# Varying a minibinder against glucose PTS transporter subunit EIIB

The target is glucose PTS transporter subunit EIIB from Enterobacteriaceae.

Target sequence: MDSQITQRLIPAFGGDDNIEHVEACITRLRVTVKDLNKVDSEALQNEGALGVIIIGQQVHAIFGRQSDALRQLLYEHFDQ

Starting binder sequence: QHNHNGGPSPAEIRRAYRKIDEAADKIKSKTNRREMKKMARKFREMGLSYAEILDLYELAQELAA

Structure prediction before any mutation:
Amino acid sequence: MDSQITQRLIPAFGGDDNIEHVEACITRLRVTVKDLNKVDSEALQNEGALGVIIIGQQVHAIFGRQSDALRQLLYEHFDQ
Amino acid sequence: QHNHNGGPSPAEIRRAYRKIDEAADKIKSKTNRREMKKMARKFREMGLSYAEILDLYELAQELAA
């Protein structure tokens, strides 16, 4: 897992200020955002998401089995 | 349904993917429907665990609601 991937994922979700909450389930990250227009679906897919689905204010980025590891890396980023 | 803890039968796996496809057919958004079906096909090729398949089914149902 590339530890610098979070530095690319955060802009793809619209930046620190746009990210309200990050959850993971078995197949995907679920990221709640303030402004959907700032989300770059193509960037997410370039980083390995098999698809990106929008439900309300929640972005479902389908990273598969690495989703919980990505969530942990994102939490570590925000803790810094 | 309580199968052994080690995993489902091939028939149960095929049925679960069929349920995903049936739920995806009910998604009103053409874009979301197409994306869901594409992801399900890619996941089938990858050989997901039953828990992962059921998680994907839940997503399809949420999109179809």
């Amino acid at each position: 897992m590339d530890s610098q991937i979070t530095q690319r994922l955060i802009p793809a979700f619209g930046g620190d200020d746009n990210i309200e909450h990050v959850e993971a389930c078995i197949t995907r990250l679920r990221v709640t955002v303030k402004d959907l227009n700032k989300v770059d679906s193509e960037a997410l897919q370039n980083e390995g998401a098999l698809g990106v689905i929008i439900i309300g204010q929640q972005v479902h980025a389908i990273f598969g089995r690495q989703s919980d590891a990505l969530r942990q890396l994102l939490y570590e980023h925000f803790d810094q | 349904q309580h199968n052994h803890n080690g995993g489902p039968s091939p028939a149960e796996i095929r049925r679960a993917y069929r349920k995903i496809d049936e739920a995806a057919d009910k998604i009103k958004s053409k874009t979301n429907r197409r994306e869901m079906k594409k992801m399900a096909r890619k996941f089938r090729e990858m050989g997901l665990s039953y828990a992962e398949i059921l998680d994907l089914y839940e997503l399809a149902q949420e999109l179809a609601a």

All structures and binding effects described here are computed, with none measured in an experiment.

## The two helices facing the target

What does E35Q do in the binder's second helix? Result: predicted affinity is about the same, so the starting design remains the parent sequence, on which the next candidate is built. Binder Glu35 rests against target Ile53, while the neutral Gln35 only grazes target Val52 and Ile53. The negative charge seems dispensable here.

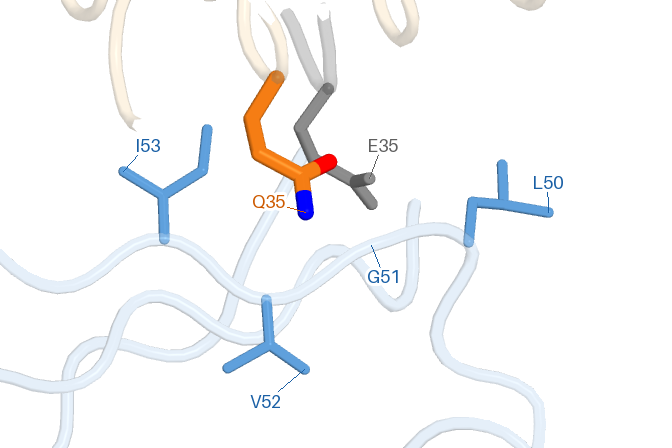
E35Q, with the old side chain gray, the new one orange, and target Leu50, Gly51, Val52 and Ile53 blue. Here and below, any dashes link polar atoms that lie close in one sampled model; the description keeps to bonds found in a majority of the models.

What about F43Y together with L59G? Result: this candidate is predicted to bind worse and is dropped. In the parent sequence, Phe43 meets target Leu50 and Ile62, and Leu59 on the third helix meets target Arg28 and His60. The candidate cannot be placed reliably on the target. A hydroxyl in a greasy patch or a glycine in a helix could each be responsible.

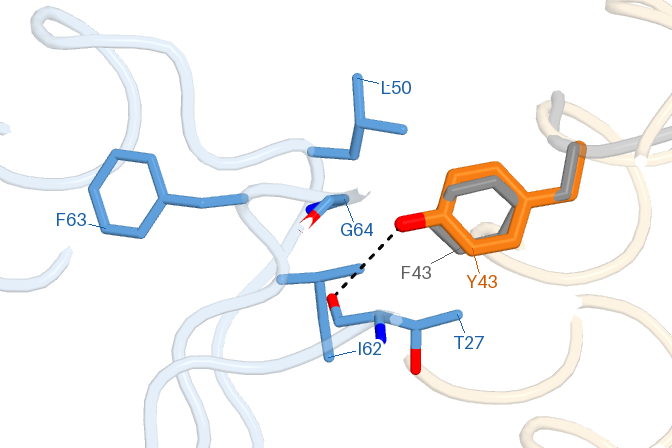
F43Y beside target Thr27, Leu50, Ile62, Phe63 and Gly64.

How does the nonpolar edit E35L compare? Result: the modelled interaction holds level, and Glu35 stays. Leu35 contacts target Gly51 and Ile53. Other contacts shift, with binder Leu59 reaching target Ile53 as Met39 lets go of it, so gains and losses may cancel.

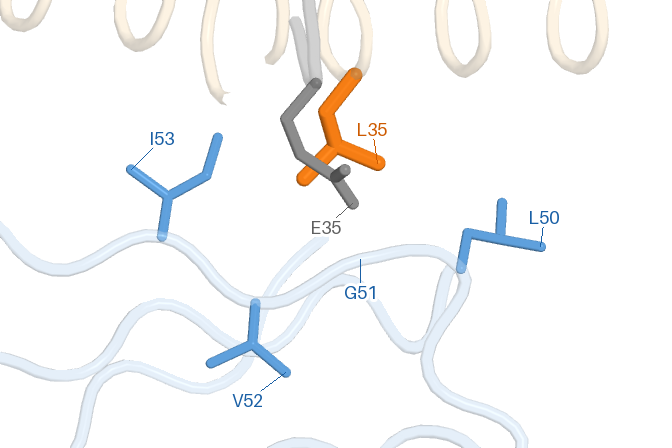
E35L beside target Leu50, Gly51, Val52 and Ile53.

What happens with E35D and D55F? Result: predicted affinity is lower, and neither edit is kept. Binder Asp55, on the third helix, hydrogen-bonds to target Thr27 and forms a salt bridge with target Arg28. A phenyl ring can do neither. That is a plausible cause, but the candidate's bound arrangement is uncertain, and shortening Glu35 may also matter.

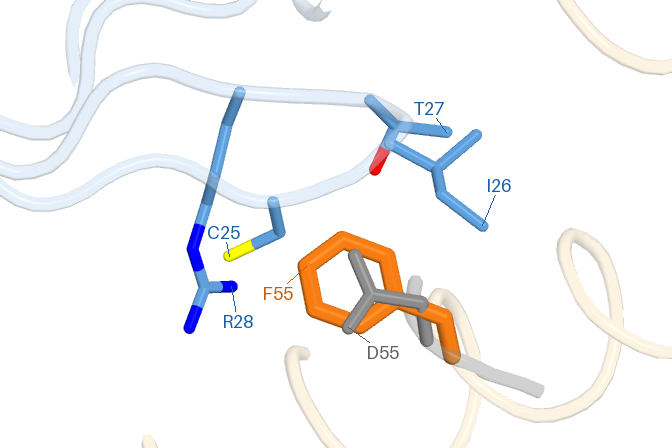
D55F beside target Cys25, Ile26, Thr27 and Arg28.

How do E52G and L59F fare on the third helix? Result: the candidate is predicted to bind about as well, leaving the parent sequence in place. Gly52 gives up the salt bridge to target Arg65, while the larger Phe59 adds target Ile53 to its contacts with Arg28 and His60. One edit might offset the other.

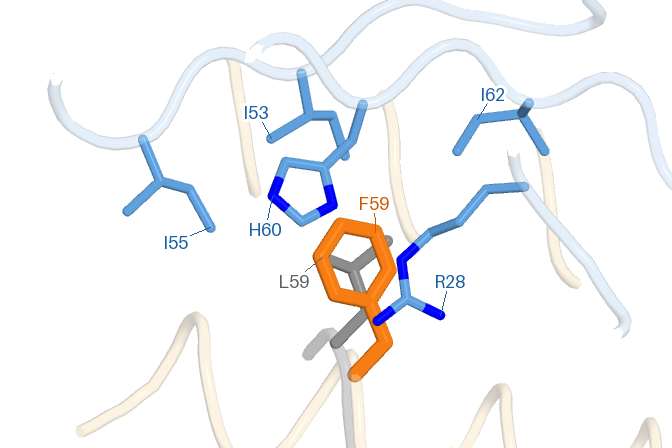
L59F among target Arg28, Ile53, Ile55, His60 and Ile62.

## Around the target's hydrophobic strands

Does S29D, in a binder loop, make a difference? Result: predicted affinity is essentially unchanged, so Ser29 stays. Neither serine nor aspartate makes lasting contact with the target. Binder Asn32 gains a hydrogen bond to the backbone of target Ile54, with no evident benefit.

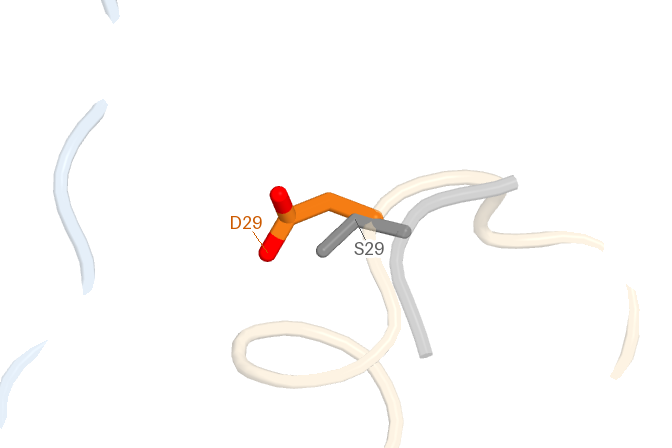
S29D, with no target residue near enough to draw.

What if F43Y is paired with L63F? Result: the modelled interaction gets weaker, and the pair is set aside. Binder Leu63 lies against target Ile53 and Ile55 in the parent sequence, but the candidate yields no dependable complex to compare. Both candidates containing Tyr43 fall behind, which casts suspicion on its hydroxyl near target Leu50 and Ile62, though neither isolates it.

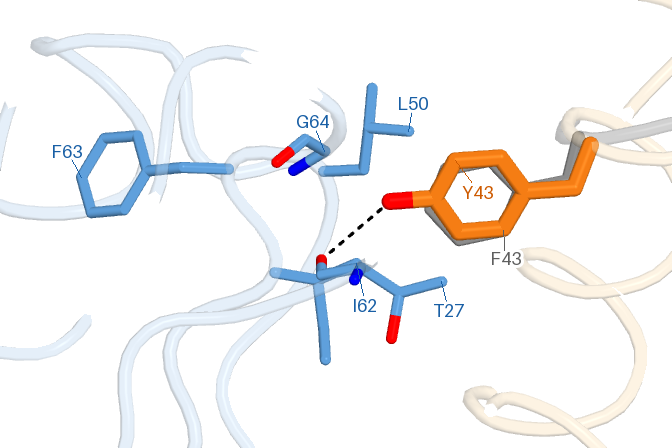
F43Y with target Thr27, Leu50, Ile62, Phe63 and Gly64.

What does K42M do on the second helix? Result: predicted binding stays much the same, and Lys42 is retained. The lysine only brushes target Leu50, whereas methionine settles against it. This extra nonpolar contact apparently counts for little.

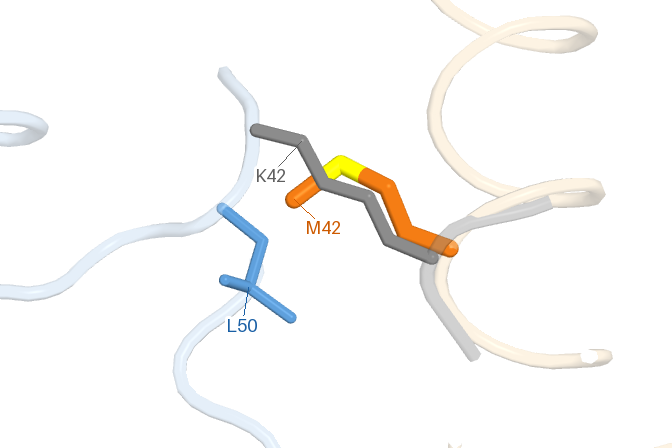
K42M next to target Leu50.

How about M39V, one helical turn away? Result: predicted affinity is far higher, and this candidate becomes the parent sequence. Met39 spreads across target Gly51, Ile53 and Ile62, while the compact Val39 keeps only Ile62. Around it, binder Asn32 hydrogen-bonds to the backbone of target Ile54, Lys38 hydrogen-bonds to target Gln45, and Lys42 meets target Leu50, although Asp55 loses its bond to the backbone of target Thr27. A shorter side chain may let the whole helix sit more snugly against the strands.

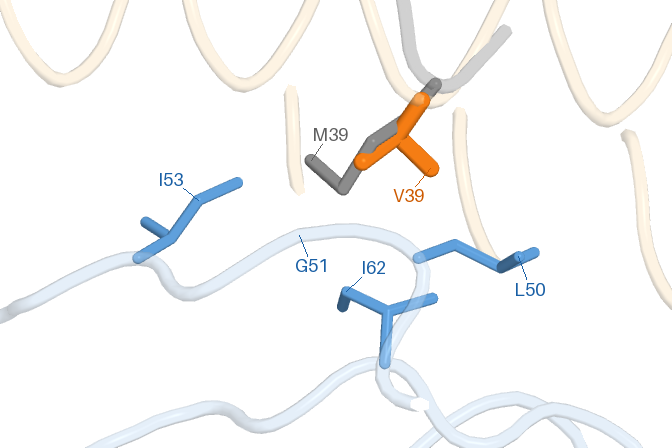
M39V facing target Leu50, Gly51, Ile53 and Ile62.

## The target loops around Thr27 and Arg65

What follows from removing a charge with E52Q? Result: the candidate is predicted to bind worse, so Glu52 stays. In this parent sequence, Glu52 touches target Ile26, Thr27 and Arg65, while Gln52 instead hydrogen-bonds to the backbone of target Gly64. Binder Met46 and Leu48 gain contacts with target Arg65, but Lys38 loses its bond to target Gln45. The cost may lie in this wider rearrangement.

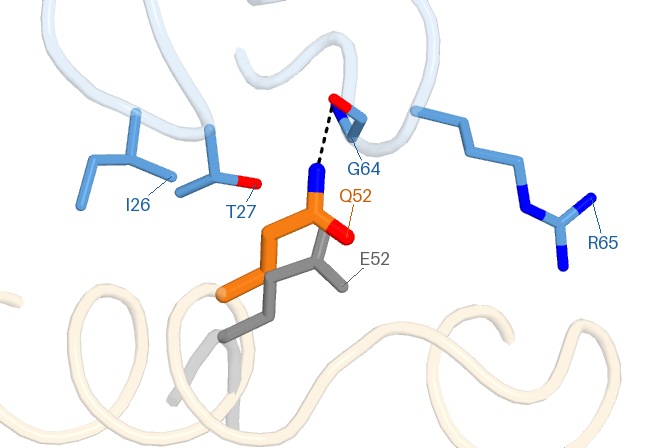
E52Q near target Ile26, Thr27, Gly64 and Arg65.

How does D55Y fare? Result: the modelled interaction weakens, and Asp55 is kept. Tyrosine lies against target Cys25, Ile26 and Thr27, but loses aspartate's hydrogen bond to Thr27 and salt bridge to Arg28. This site appears to prefer a small acid to an aromatic ring, which also fits the candidate containing D55F.

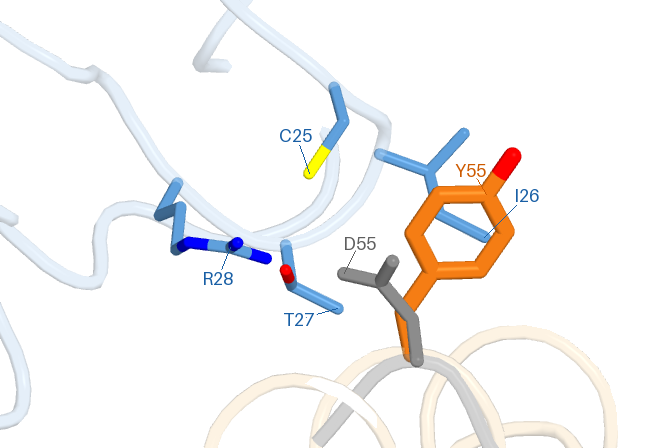
D55Y beside target Cys25, Ile26, Thr27 and Arg28.

What does L48M do in the loop between the binder's two contact helices? Result: this candidate is predicted to bind better, and Met48 joins Val39 in the parent sequence. Leu48 has no persistent target contact, and methionine only skims target Leu50 and Gly64. Such light contacts do not explain the gain.

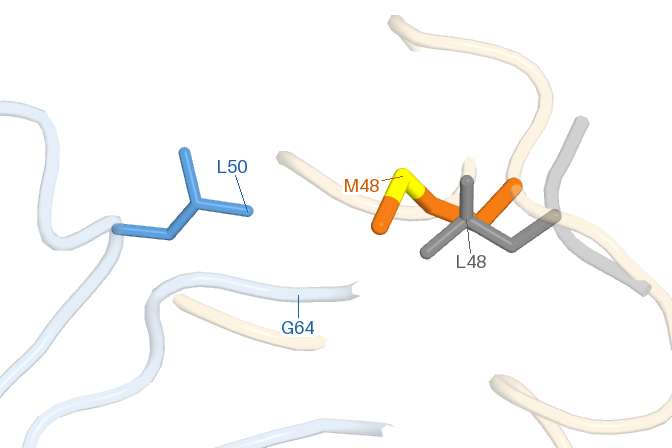
L48M near target Leu50 and Gly64.

## The edges of the interface

What comes of combining N32L and A51F? Result: predicted affinity is far lower, and both edits are discarded. Leu32 cannot make asparagine's hydrogen bond to the backbone of target Ile54, and binder Glu35 and Met36 lose contacts along target Gly51 to Ile53. Binder position 51 hardly reaches target Ile26 with either side chain. The losses suggest that Asn32 anchors its end of the second helix, although Phe51 may share the blame.

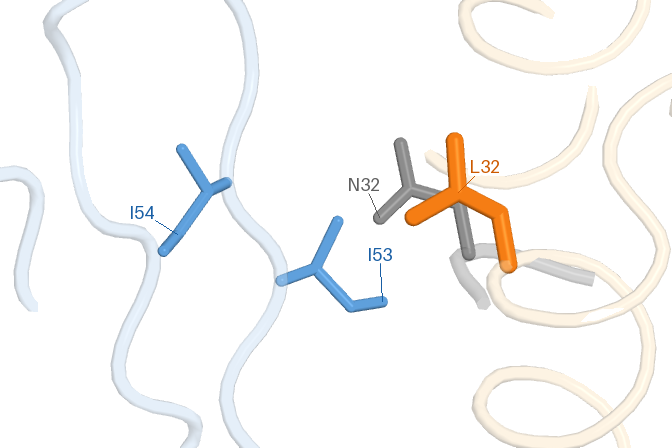
N32L beside target Ile53 and Ile54.

What about E62R and L63A, near the binder's C-terminus? Result: the modelled interaction gets stronger, and both edits enter the parent sequence. Glu62 touches target Ile55, whereas Arg62 sits near target Arg28 and Arg30, where like charges would normally repel. Ala63 keeps contact with target Ile55 but releases Ile53. Contacts along the second helix shift too: binder Asn32 reaches target Ile53, Val39 reaches target Leu50, and Glu35 trades target Gly51 and Ile53 for a hydrogen bond to Gln45. Less bulk may let the binder resettle, but neither edit can be credited alone.

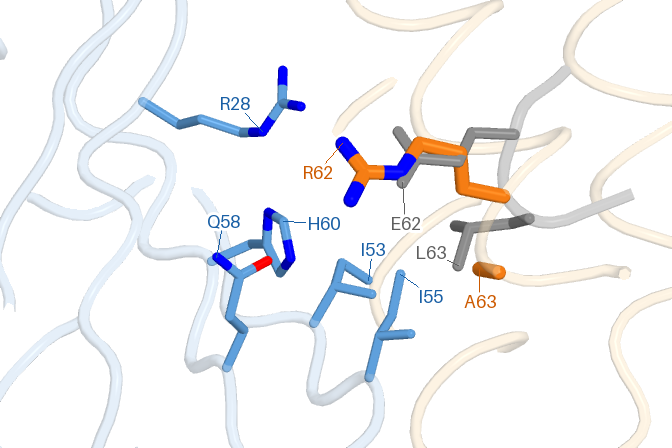
E62R and L63A with target Arg28, Ile53, Ile55, Gln58 and His60.

Does A51R, on the third helix, change anything? Result: predicted affinity is comparable, and Ala51 stays. Like alanine, arginine makes only glancing contact with target Ile26, so its length and charge seem to find no partner.

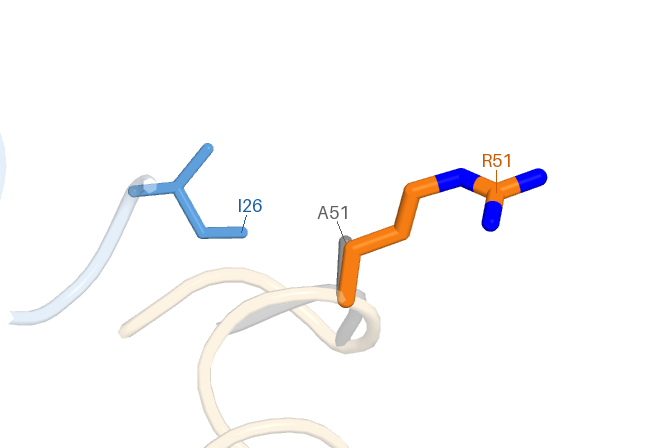
A51R near target Ile26.

How does E52Q behave in the current parent sequence? Result: the modelled interaction is about as strong, so Glu52 remains. Gln52 loses the salt bridge to target Arg65, but still touches target Ile26, Thr27 and Arg65 and adds a hydrogen bond to the Ile26 backbone. Binder Arg62 also ceases to be close to target Arg30. Glutamine preserves contacts that it lost in the earlier E52Q candidate, which may explain the different outcome.

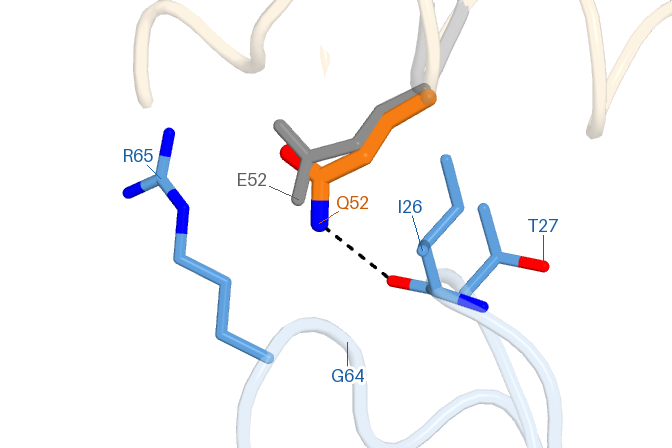
E52Q with target Ile26, Thr27, Gly64 and Arg65.

## What the EIIB surface wants

The best design overall carries M39V, L48M, E62R and L63A. It is predicted to bind far better than the starting design, and its interface is modelled with confidence.

Final binder sequence: QHNHNGGPSPAEIRRAYRKIDEAADKIKSKTNRREMKKVARKFREMGMSYAEILDLYELAQRAAA

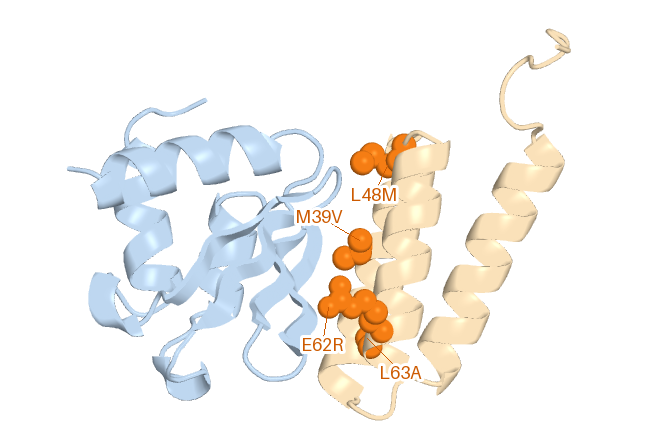
The final complex, with the target pale blue, the binder pale orange and side chains that differ from the start as orange spheres.

Against the target's strands, the predictions favor nonpolar side chains of the right size. Compact valine at binder position 39 gives the clearest gain, and it shares target Leu50 and Ile62 with Phe43. Binder Leu59 covers target Arg28, Ile53 and His60. Methionine is preferred to leucine at binder position 48 for unclear reasons, and Arg62 and Ala63 are supported only as a pair.

Around that core, the predictions favor specific polar partners: binder Asp55 for target Thr27 and Arg28, and probably Asn32 for the backbone of target Ile54. Glutamate suits binder position 52, near target Arg65, though glutamine can match it depending on the rest of the sequence. Binder positions 29, 35 and 42 tolerate the single edits tried.

The predictions argue against an aromatic ring at binder position 55. They also disfavor N32L with A51F, and F43Y with either L59G or L63F, although the share of each edit in those pairs is unresolved.